# Nanobody swaps against a Bacillota STAS domain protein

## Starting design

The starting design is a 115-residue nanobody (VHH) set against a STAS domain-containing protein from Bacillota. All structures and binding effects here are computed, and none has been measured.

Target: MMKINVCNLDRFFQVVNSCEHPVKLVVSETSAEDLRGNVFVQNLLKDMQDGFTELNIETENSVDAMSLLRFMMEDGKNPEGCKDASLVTAA

Starting nanobody: QVQLVESGGGLVQAGGSLRLSCAASGFTSSFYRRAWYRQAPGKEREWVAAIINAIPKPKYADSVKGRFTISRDNAKNTVYLQMNSLKPEDTAVYYCYVKAYGEYWGQGTQVTVSA

Predicted starting complex, target first:
Amino acid sequence: MMKINVCNLDRFFQVVNSCEHPVKLVVSETSAEDLRGNVFVQNLLKDMQDGFTELNIETENSVDAMSLLRFMMEDGKNPEGCKDASLVTAA
Amino acid sequence: QVQLVESGGGLVQAGGSLRLSCAASGFTSSFYRRAWYRQAPGKEREWVAAIINAIPKPKYADSVKGRFTISRDNAKNTVYLQMNSLKPEDTAVYYCYVKAYGEYWGQGTQVTVSA
């Protein structure tokens, strides 16, 4: 399990969607959701963005883990993607 | 069957506090957003506060930041809205809301803040 602080969620999900194995968001002690291609989960996370977003991620594939670590290093250098999402909610 | 039951509304003087509760039952999704909305007479329903079960940090509308706190008790499947420093402008029907793959609304609870 890796704890990551994500600034650019759009770029993060691009990397996640390109992974060949599950990239799971830990939701509770007993549940996790594969983020790959999961538009519902990805959109809810983006709607809640208020600066950096802390996520607990599980991956068992070393190539995917390296892609995520590379993203984290690059994301930390370019904080321009670190926005406060305006939660525009339709009633 | 998903059911959302709000409680805790009432009449309170300006500067006072109320705590709203929203108990959920029949809910089986592992990922979801819980939220509070409110609607004053003659106005559009507006978002107040939200929390997602995978993220520790809640989000608030600017009009309530610092005064309202959303929290959850997972054992009771209940979400709370602690409302402090209430103003007459906070008078509204407060609705609890769940976004999963479907949308679910409570029946609403009236909050009235007198001057």
């Amino acid at each position: 399990m890796m704890k990551i602080n994500v600034c650019n969620l759009d770029r993060f999900f691009q990397v996640v969607n390109s992974c060949e194995h599950p990239v799971k968001l830990v939701v509770s002690e007993t549940s996790a959701e594969d983020l790959r291609g999961n538009v519902f989960v990805q959109n809810l996370l983006k709607d809640m963005q208020d600066g950096f977003t802390e996520l607990n991620i599980e991956t068992e594939n070393s190539v995917d883990a390296m892609s995520l670590l590379r993203f984290m290093m690059e994301d930390g250098k370019n904080p321009e993607g670190c926005k406060d999402a305006s939660l525009v909610t339709a009633a | 069957q998903v059911q959302l039951v709000e409680s805790g509304g009432g009449l309170v003087q300006a500067g006072g506090s109320l705590r709203l509760s929203c108990a959920a039952s029949g809910f089986t999704s592992s990922f979801y957003r819980r939220a509070w909305y409110r609607q004053a007479p003659g106005k559009e329903r507006e978002w107040v506060a939200a929390i997602i079960n995978a993220i520790p940090k809640p989000k608030y509308a600017d009009s309530v930041k610092g005064r309202f706190t959303i929290s959850r008790d997972n054992a009771k499947n209940t979400v709370y809205l602690q409302m402090n420093s209430l103003k007459p402008e906070d008078t509204a029907v407060y609705y609890c809301y769940v976004k999963a793959y479907g949308e679910y609304w409570g029946q609403g609870t009236q909050v009235t803040v007198s001057a």

Numbering is sequential along each chain, with no antibody scheme applied.

The nanobody covers a largely hydrophobic target helix and the neighbouring strands. In CDR1, Ser30 hydrogen-bonds to target Glu33, Phe31 lies against target Leu25, Glu33, Phe40, Val41, Leu44 and Leu45, and Arg33 forms a salt bridge with target Asp47. In CDR2, Ala50, Ile52 and Lys59 gather around target Met48, while Lys57 pairs with target Asp50. CDR3 meets target Phe40 through Lys99 and Tyr101, and framework Tyr37 and Trp47 touch the target's tail.

Each round applies swaps to the best design so far, the incumbent, and is compared with it.

## Round 1: I52L/Y101G

I52L/Y101G in the binder strengthens predicted binding. Leu52 keeps isoleucine's contacts with target Leu44 and Met48, offering a different hydrophobic shape to the same surface. Gly101 gives up most of the tyrosine's contact with target Phe40, and binder Ala54 loses target Leu25. These contacts do not explain the gain, and neither swap is isolated. The pair is carried forward.

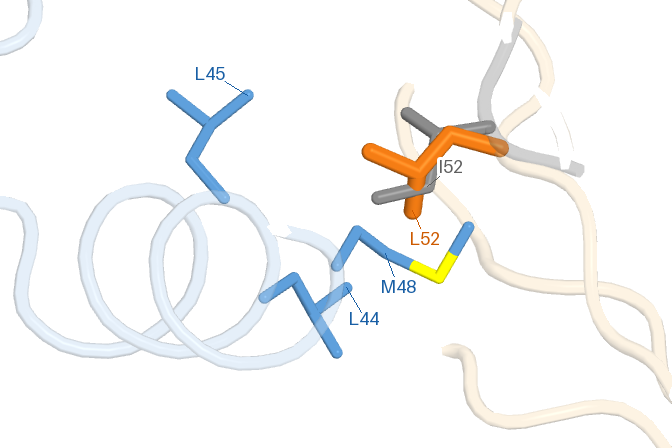
I52L beside target Leu44, Leu45 and Met48, with the old side chain gray, the new one orange and target residues blue. In every panel, a dashed line is a polar contact in that particular model; only those that persist from model to model count as bonds in the text.

## Round 2: L52N/I55Y

For predicted binding, L52N/I55Y is very harmful, leaving no reliable pose. Asn52 puts a polar amide where leucine meets target Leu44 and Met48, and Tyr55 puts a large ring where isoleucine meets target Leu45. Either could disrupt this nonpolar patch. The incumbent stays.

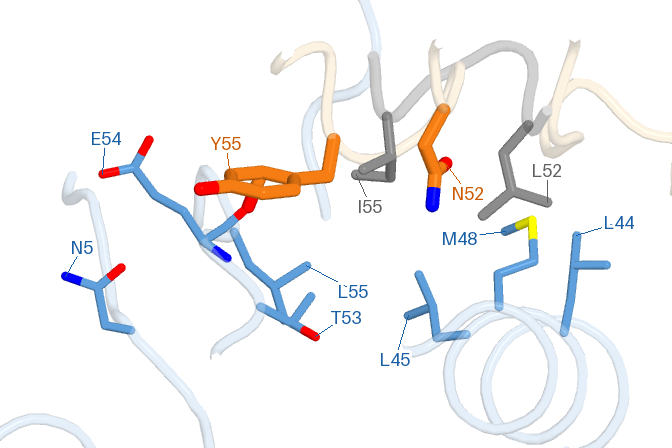
L52N/I55Y near target Leu44, Leu45, Met48 and Thr53.

## Round 3: S30I/F31V/R33E/K99D

S30I/F31V/R33E/K99D reads as a probable large loss in predicted affinity. The model cannot place the variant with confidence. The swaps remove the hydroxyl that bonds to target Glu33, shrink binder Phe31 and reverse two positive charges. Glu33 of the binder might be repelled by target Asp47, but the blame cannot be assigned, and the set is dropped.

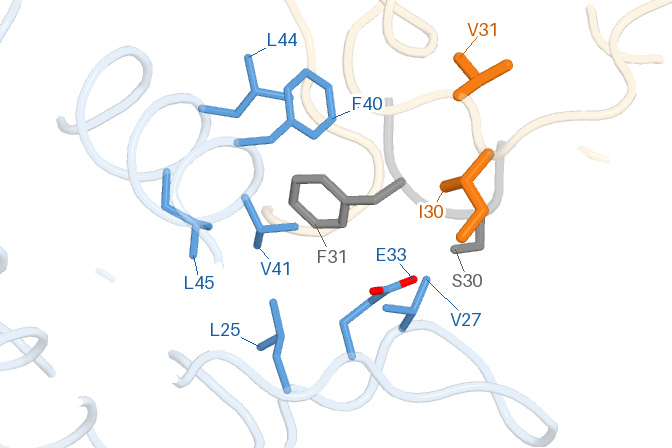
S30I and F31V, laid onto the earlier pose, near target Val27, Glu33, Val41 and Leu44.

## Round 4: S30I

Per the model, binding after S30I moves sharply downward, and the pose becomes uncertain. Isoleucine cannot make serine's hydrogen bond to target Glu33. In this version of CDR1, with Phe31 next door, the extra bulk may also be hard to accommodate. Ser30 stays.

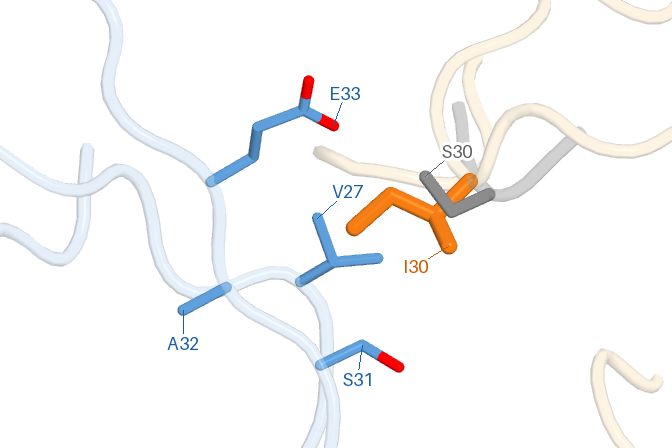
S30I beside target Val27, Ser31, Ala32 and Glu33.

## Round 5: R33Y

R33Y greatly weakens predicted binding, with no dependable pose. Binder Arg33 lies along target Leu44 and Met48 and forms a salt bridge with Asp47. A rigid, neutral ring offers neither that flexibility nor that charge, which may explain the loss. The swap is discarded.

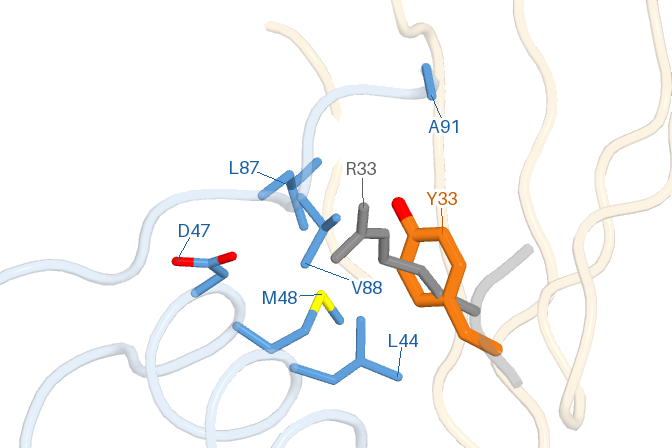
R33Y beside target Leu44, Asp47 and Met48.

## Round 6: F31V

For predicted binding, F31V is beneficial. Phenylalanine touches target Leu25, Val41, Leu44 and Leu45, whereas valine keeps only Val41. CDR2 takes up some of the slack: Leu52 gains target Leu45, Ala54 regains Leu25, and Ile55 shifts from Leu45 to Met48. Binder Lys59 loses its bond to the target's Asp47 backbone. The smaller side chain plausibly lets CDR2 settle better, and the variant becomes the incumbent.

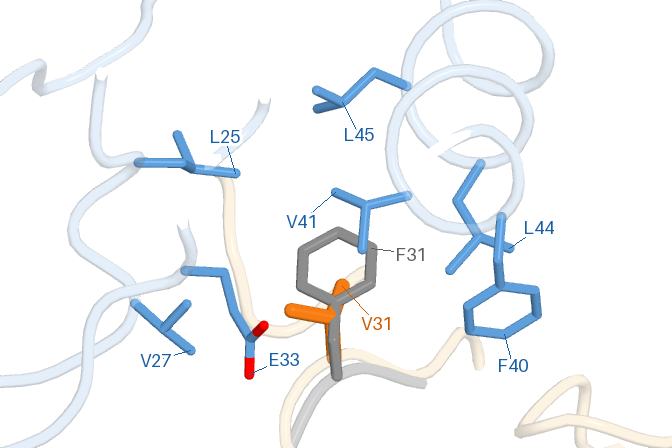
F31V among target Leu25, Val41, Leu44 and Leu45.

## Round 7: N53R

N53R looks like a large loss in predicted affinity, with no trustworthy placement. Binder Asn53 only grazes target Val27, so lost contact explains little. A long, charged arginine may simply not fit beside that strand. Asn53 stays.

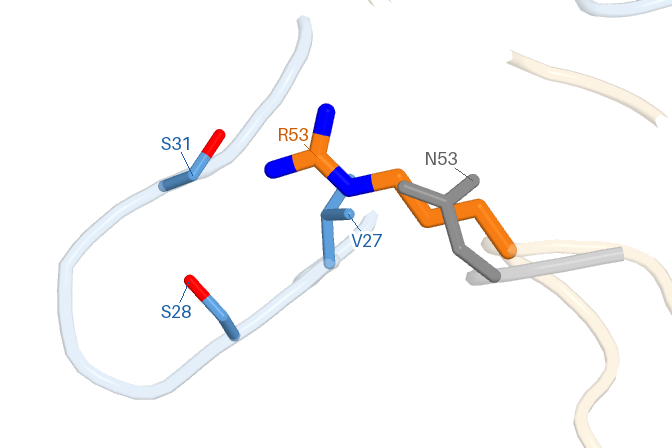
N53R, laid onto the earlier pose, near target Val27, Ser28 and Ser31.

## Round 8: L52P/I55V

Modelled binding after L52P/I55V falls steeply, and no convincing pose remains. Binder Leu52 now spans target Leu44, Leu45 and Met48, with Ile55 also on Met48. Both swaps trim this hydrophobic cover, and proline may distort the loop as well. Neither is kept.

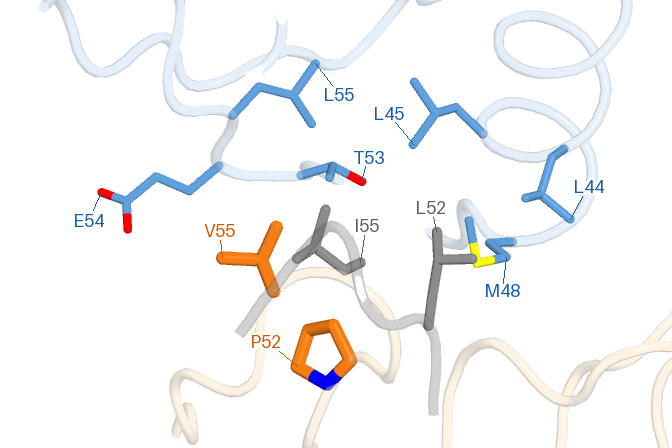
L52P/I55V near target Leu44, Leu45 and Met48.

## Round 9: S30I/Y32E

S30I/Y32E strengthens predicted binding. Ile30 trades the hydrogen bond to target Glu33 for nonpolar contact with Val27. Glu32 has no steady partner, where tyrosine brushed target Leu44. Binder Asn53 also settles against Val27 as Ala54 leaves it. Given round 4, the effect of Ile30 appears to depend on its neighbours, perhaps Val31, Glu32 or both. The pair joins the incumbent.

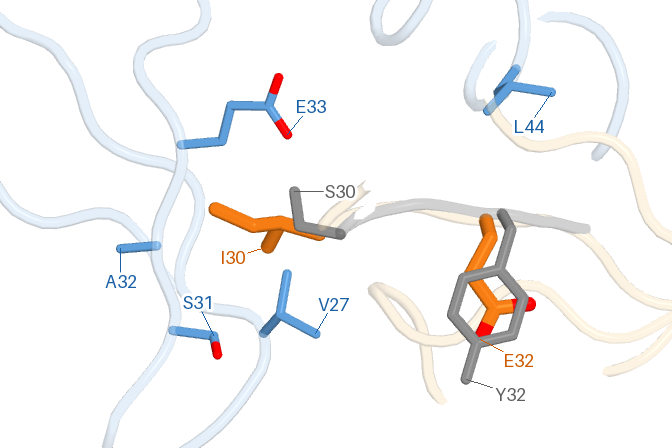
S30I/Y32E near target Val27, Glu33 and Leu44.

## Round 10: I30Q/R33K

For predicted binding, I30Q/R33K is very harmful, and the pose is unresolved. Gln30 brings a polar group to target Val27. Lys33 keeps the positive charge but has less reach toward target Asp47 than arginine. This round cannot separate the two effects, and the incumbent stands.

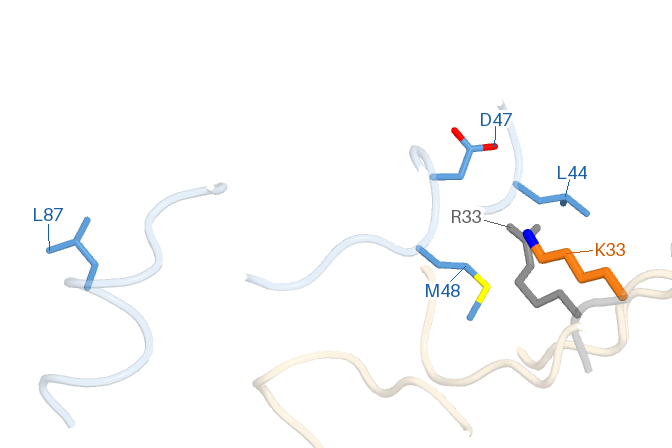
R33K beside target Leu44, Asp47 and Met48.

## Round 11: R33Y/K57R/K59R/G101P

R33Y/K57R/K59R/G101P reads as a large loss in predicted affinity. Tyr33 still meets target Leu44 and Met48 but loses the Asp47 salt bridge. Arg57 bonds to the backbone of target Asp50 and Phe52, without lysine's salt bridge to Asp50. Arg59 keeps target Met48 but drops the backbone bonds to Gln49 and Ala85.

Pro101 gains contact with target Phe40, while binder Pro56 loses target Glu54. The lost polar contacts are a plausible cause, and R33Y has already fared badly alone. The set is dropped.

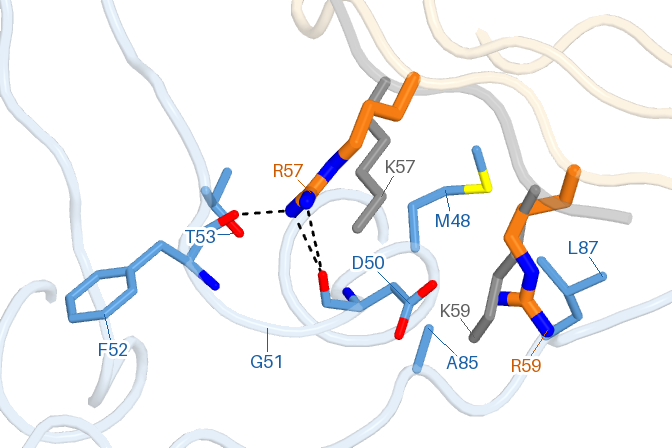
K57R/K59R near target Met48, Asp50, Phe52 and Ala85.

## Round 12: I30S/P58A

Per the model, binding after I30S/P58A moves far downward, with no settled pose. Serine removes isoleucine's contact with target Val27. Binder Pro58 hardly reaches target Met48, but its rigidity may support the neighbouring lysines. Either change could matter, and neither is kept.

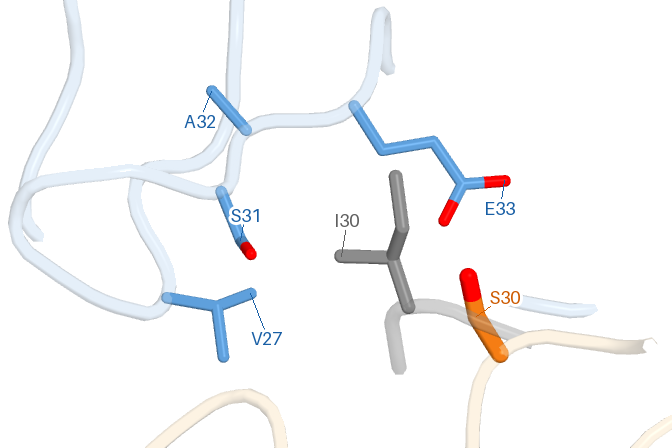
I30S, laid onto the earlier pose, near target Val27, Ser31, Ala32 and Glu33.

## Round 13: K99D

K99D leaves predicted binding about as it is. Asp99 keeps target Leu44 but loses Phe40, while framework Tyr97 gains target Ala90. Lysine has no salt bridge here, which may be why reversing its charge matters little. The incumbent keeps Lys99.

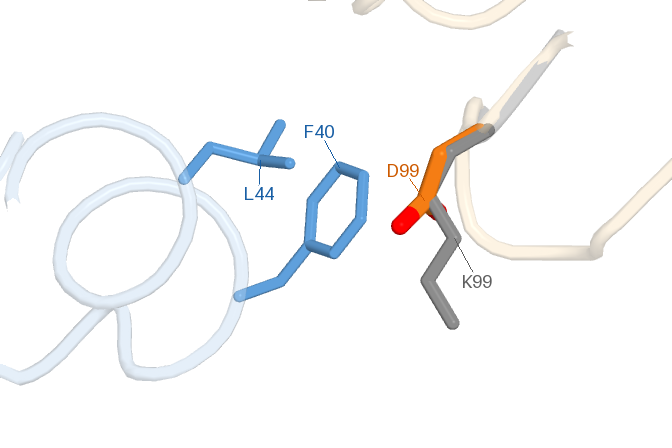
K99D beside target Phe40 and Leu44.

## Round 14: I30V/I55L

For predicted binding, I30V/I55L is very harmful, giving no credible pose. Val30 shortens the side chain facing target Val27, and Leu55 moves the branch point of the one facing Met48. Both remain hydrophobic, so shape may matter at one or both sites. Both isoleucines stay.

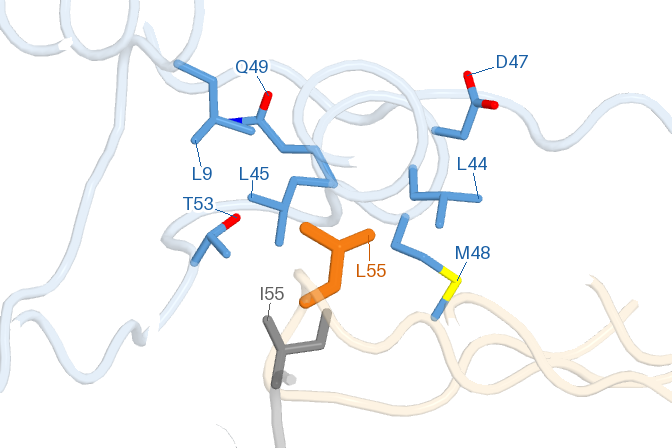
I55L, laid onto the earlier pose, near target Leu45, Met48 and Thr53.

## Round 15: E32Y/R33K/R34M/I51T

E32Y/R33K/R34M/I51T looks like a gain in predicted affinity. The restored Tyr32 brushes target Leu44. Lys33 keeps target Met48 but gives up Leu44 and the Asp47 salt bridge. Met34, like the arginine before it, has no steady target contact, and Thr51 skims Met48 as isoleucine did. Binder Ile55 gains target Thr53, while Lys59 loses its bond to the Ala85 backbone.

The contacts offer no clear cause, and no single swap can take the credit. In this setting the model needs neither the Asp47 salt bridge nor Glu32 alongside Ile30. All four swaps are carried forward.

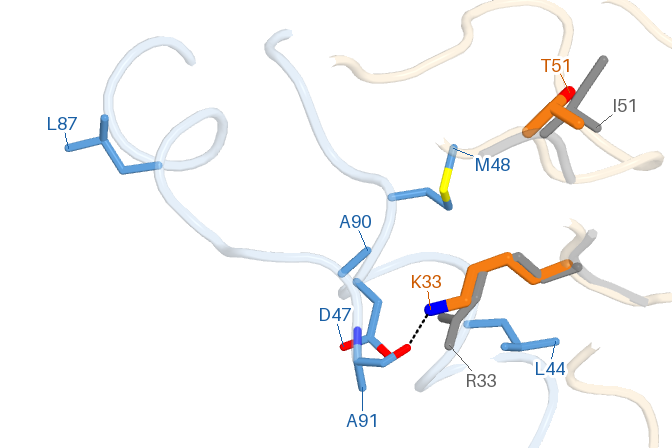
R33K and I51T near target Leu44, Asp47 and Met48.

## Round 16: I30Y/K59R/K99R/A100T

Modelled binding after I30Y/K59R/K99R/A100T drops sharply, and the variant cannot be placed reliably. Binder Ile30 now nestles against target Val27, Ser31, Ala32 and Glu33, where tyrosine may be too large. Arg59 could disturb lysine's contact with target Met48 and its bond to the Asp47 backbone. Arg99 and Thr100 add bulk near target Phe40. The cause is not isolated, and the incumbent stays.

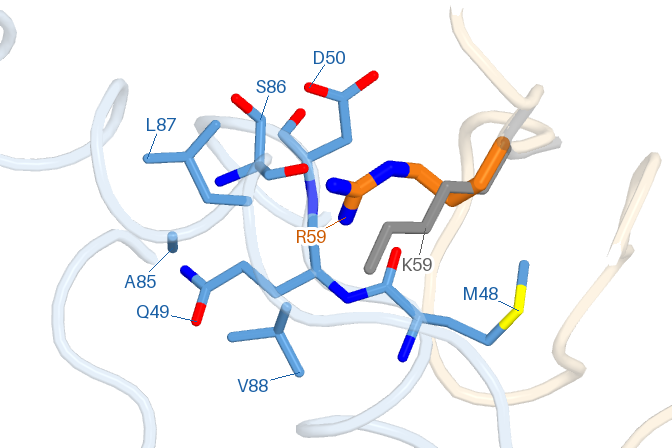
K59R, laid onto the earlier pose, near target Met48, Gln49, Asp50 and Ala85.

## Round 17: N53S/K99D

N53S/K99D weakens predicted binding. The shorter Ser53 keeps little of asparagine's contact with target Val27, and Asp99 again holds Leu44 but loses Phe40. Binder Ile55 and Pro56 also let go of target Thr53 and Glu54. K99D was roughly neutral alone, so N53S is the likelier cause, although the incumbent has changed since then. Neither is kept.

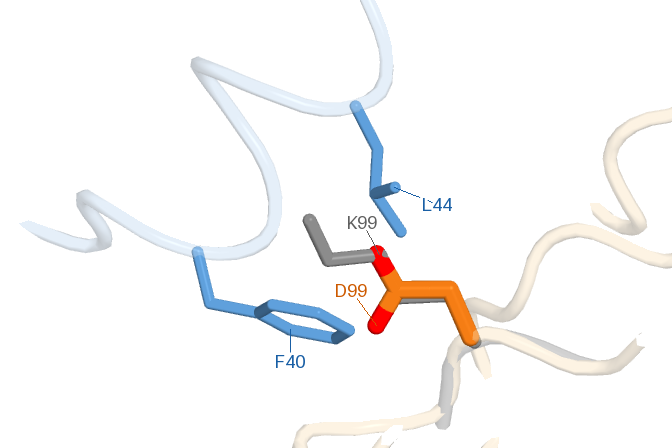
K99D beside target Phe40 and Leu44.

## Best design and what the target favors

The best design is the incumbent from round 15. It has a confidently modelled interface and is predicted to bind far better than the start. Its net changes are S30I/F31V/R33K/R34M/I51T/I52L/Y101G.

Final nanobody: QVQLVESGGGLVQAGGSLRLSCAASGFTSIVYKMAWYRQAPGKEREWVAATLNAIPKPKYADSVKGRFTISRDNAKNTVYLQMNSLKPEDTAVYYCYVKAGGEYWGQGTQVTVSA

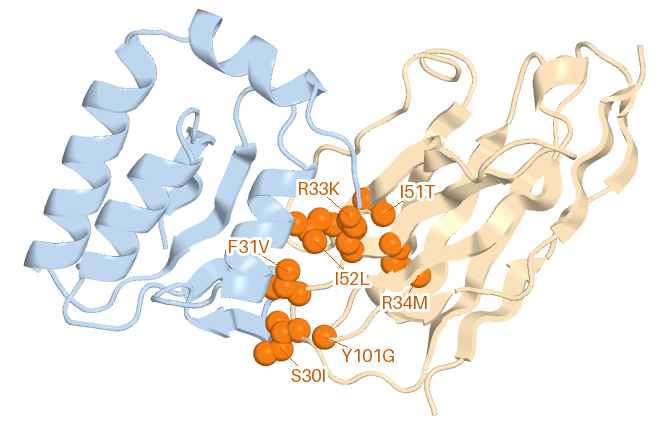
The whole final complex, with the target pale blue, the binder pale orange and side chains that differ from the start as orange spheres.

The predictions favor closely fitted aliphatic side chains over the target helix. Binder Leu52 covers Leu44, Leu45 and Met48, with Ala50, Ile55, Lys33 and Lys59 also surrounding Met48. At binder position 31, a small valine against target Val41 does better than phenylalanine. Along the target strands, the favored arrangement has binder Ile30 and Asn53 on Val27 and Ala54 on Leu25, though Ile30 succeeds only in designs that also carry Val31.

At the polar edge, the predictions favor binder Lys57 paired with target Asp50 and Lys59 bonded to the target backbone. Position 33 carries arginine or lysine in every improved design, although its salt bridge can be spared. CDR3 appears more forgiving, tolerating glycine at 101 and, as a lone swap, aspartate at 99.

The clearest swaps to avoid are tyrosine at binder position 33 and arginine at 53, each very costly alone in the model. Asparagine or proline at 52, replacements for Ile55 or an established Ile30, and arginine at 57 or 59 also appear only in losing designs, but always with other swaps, so the case against each is less certain.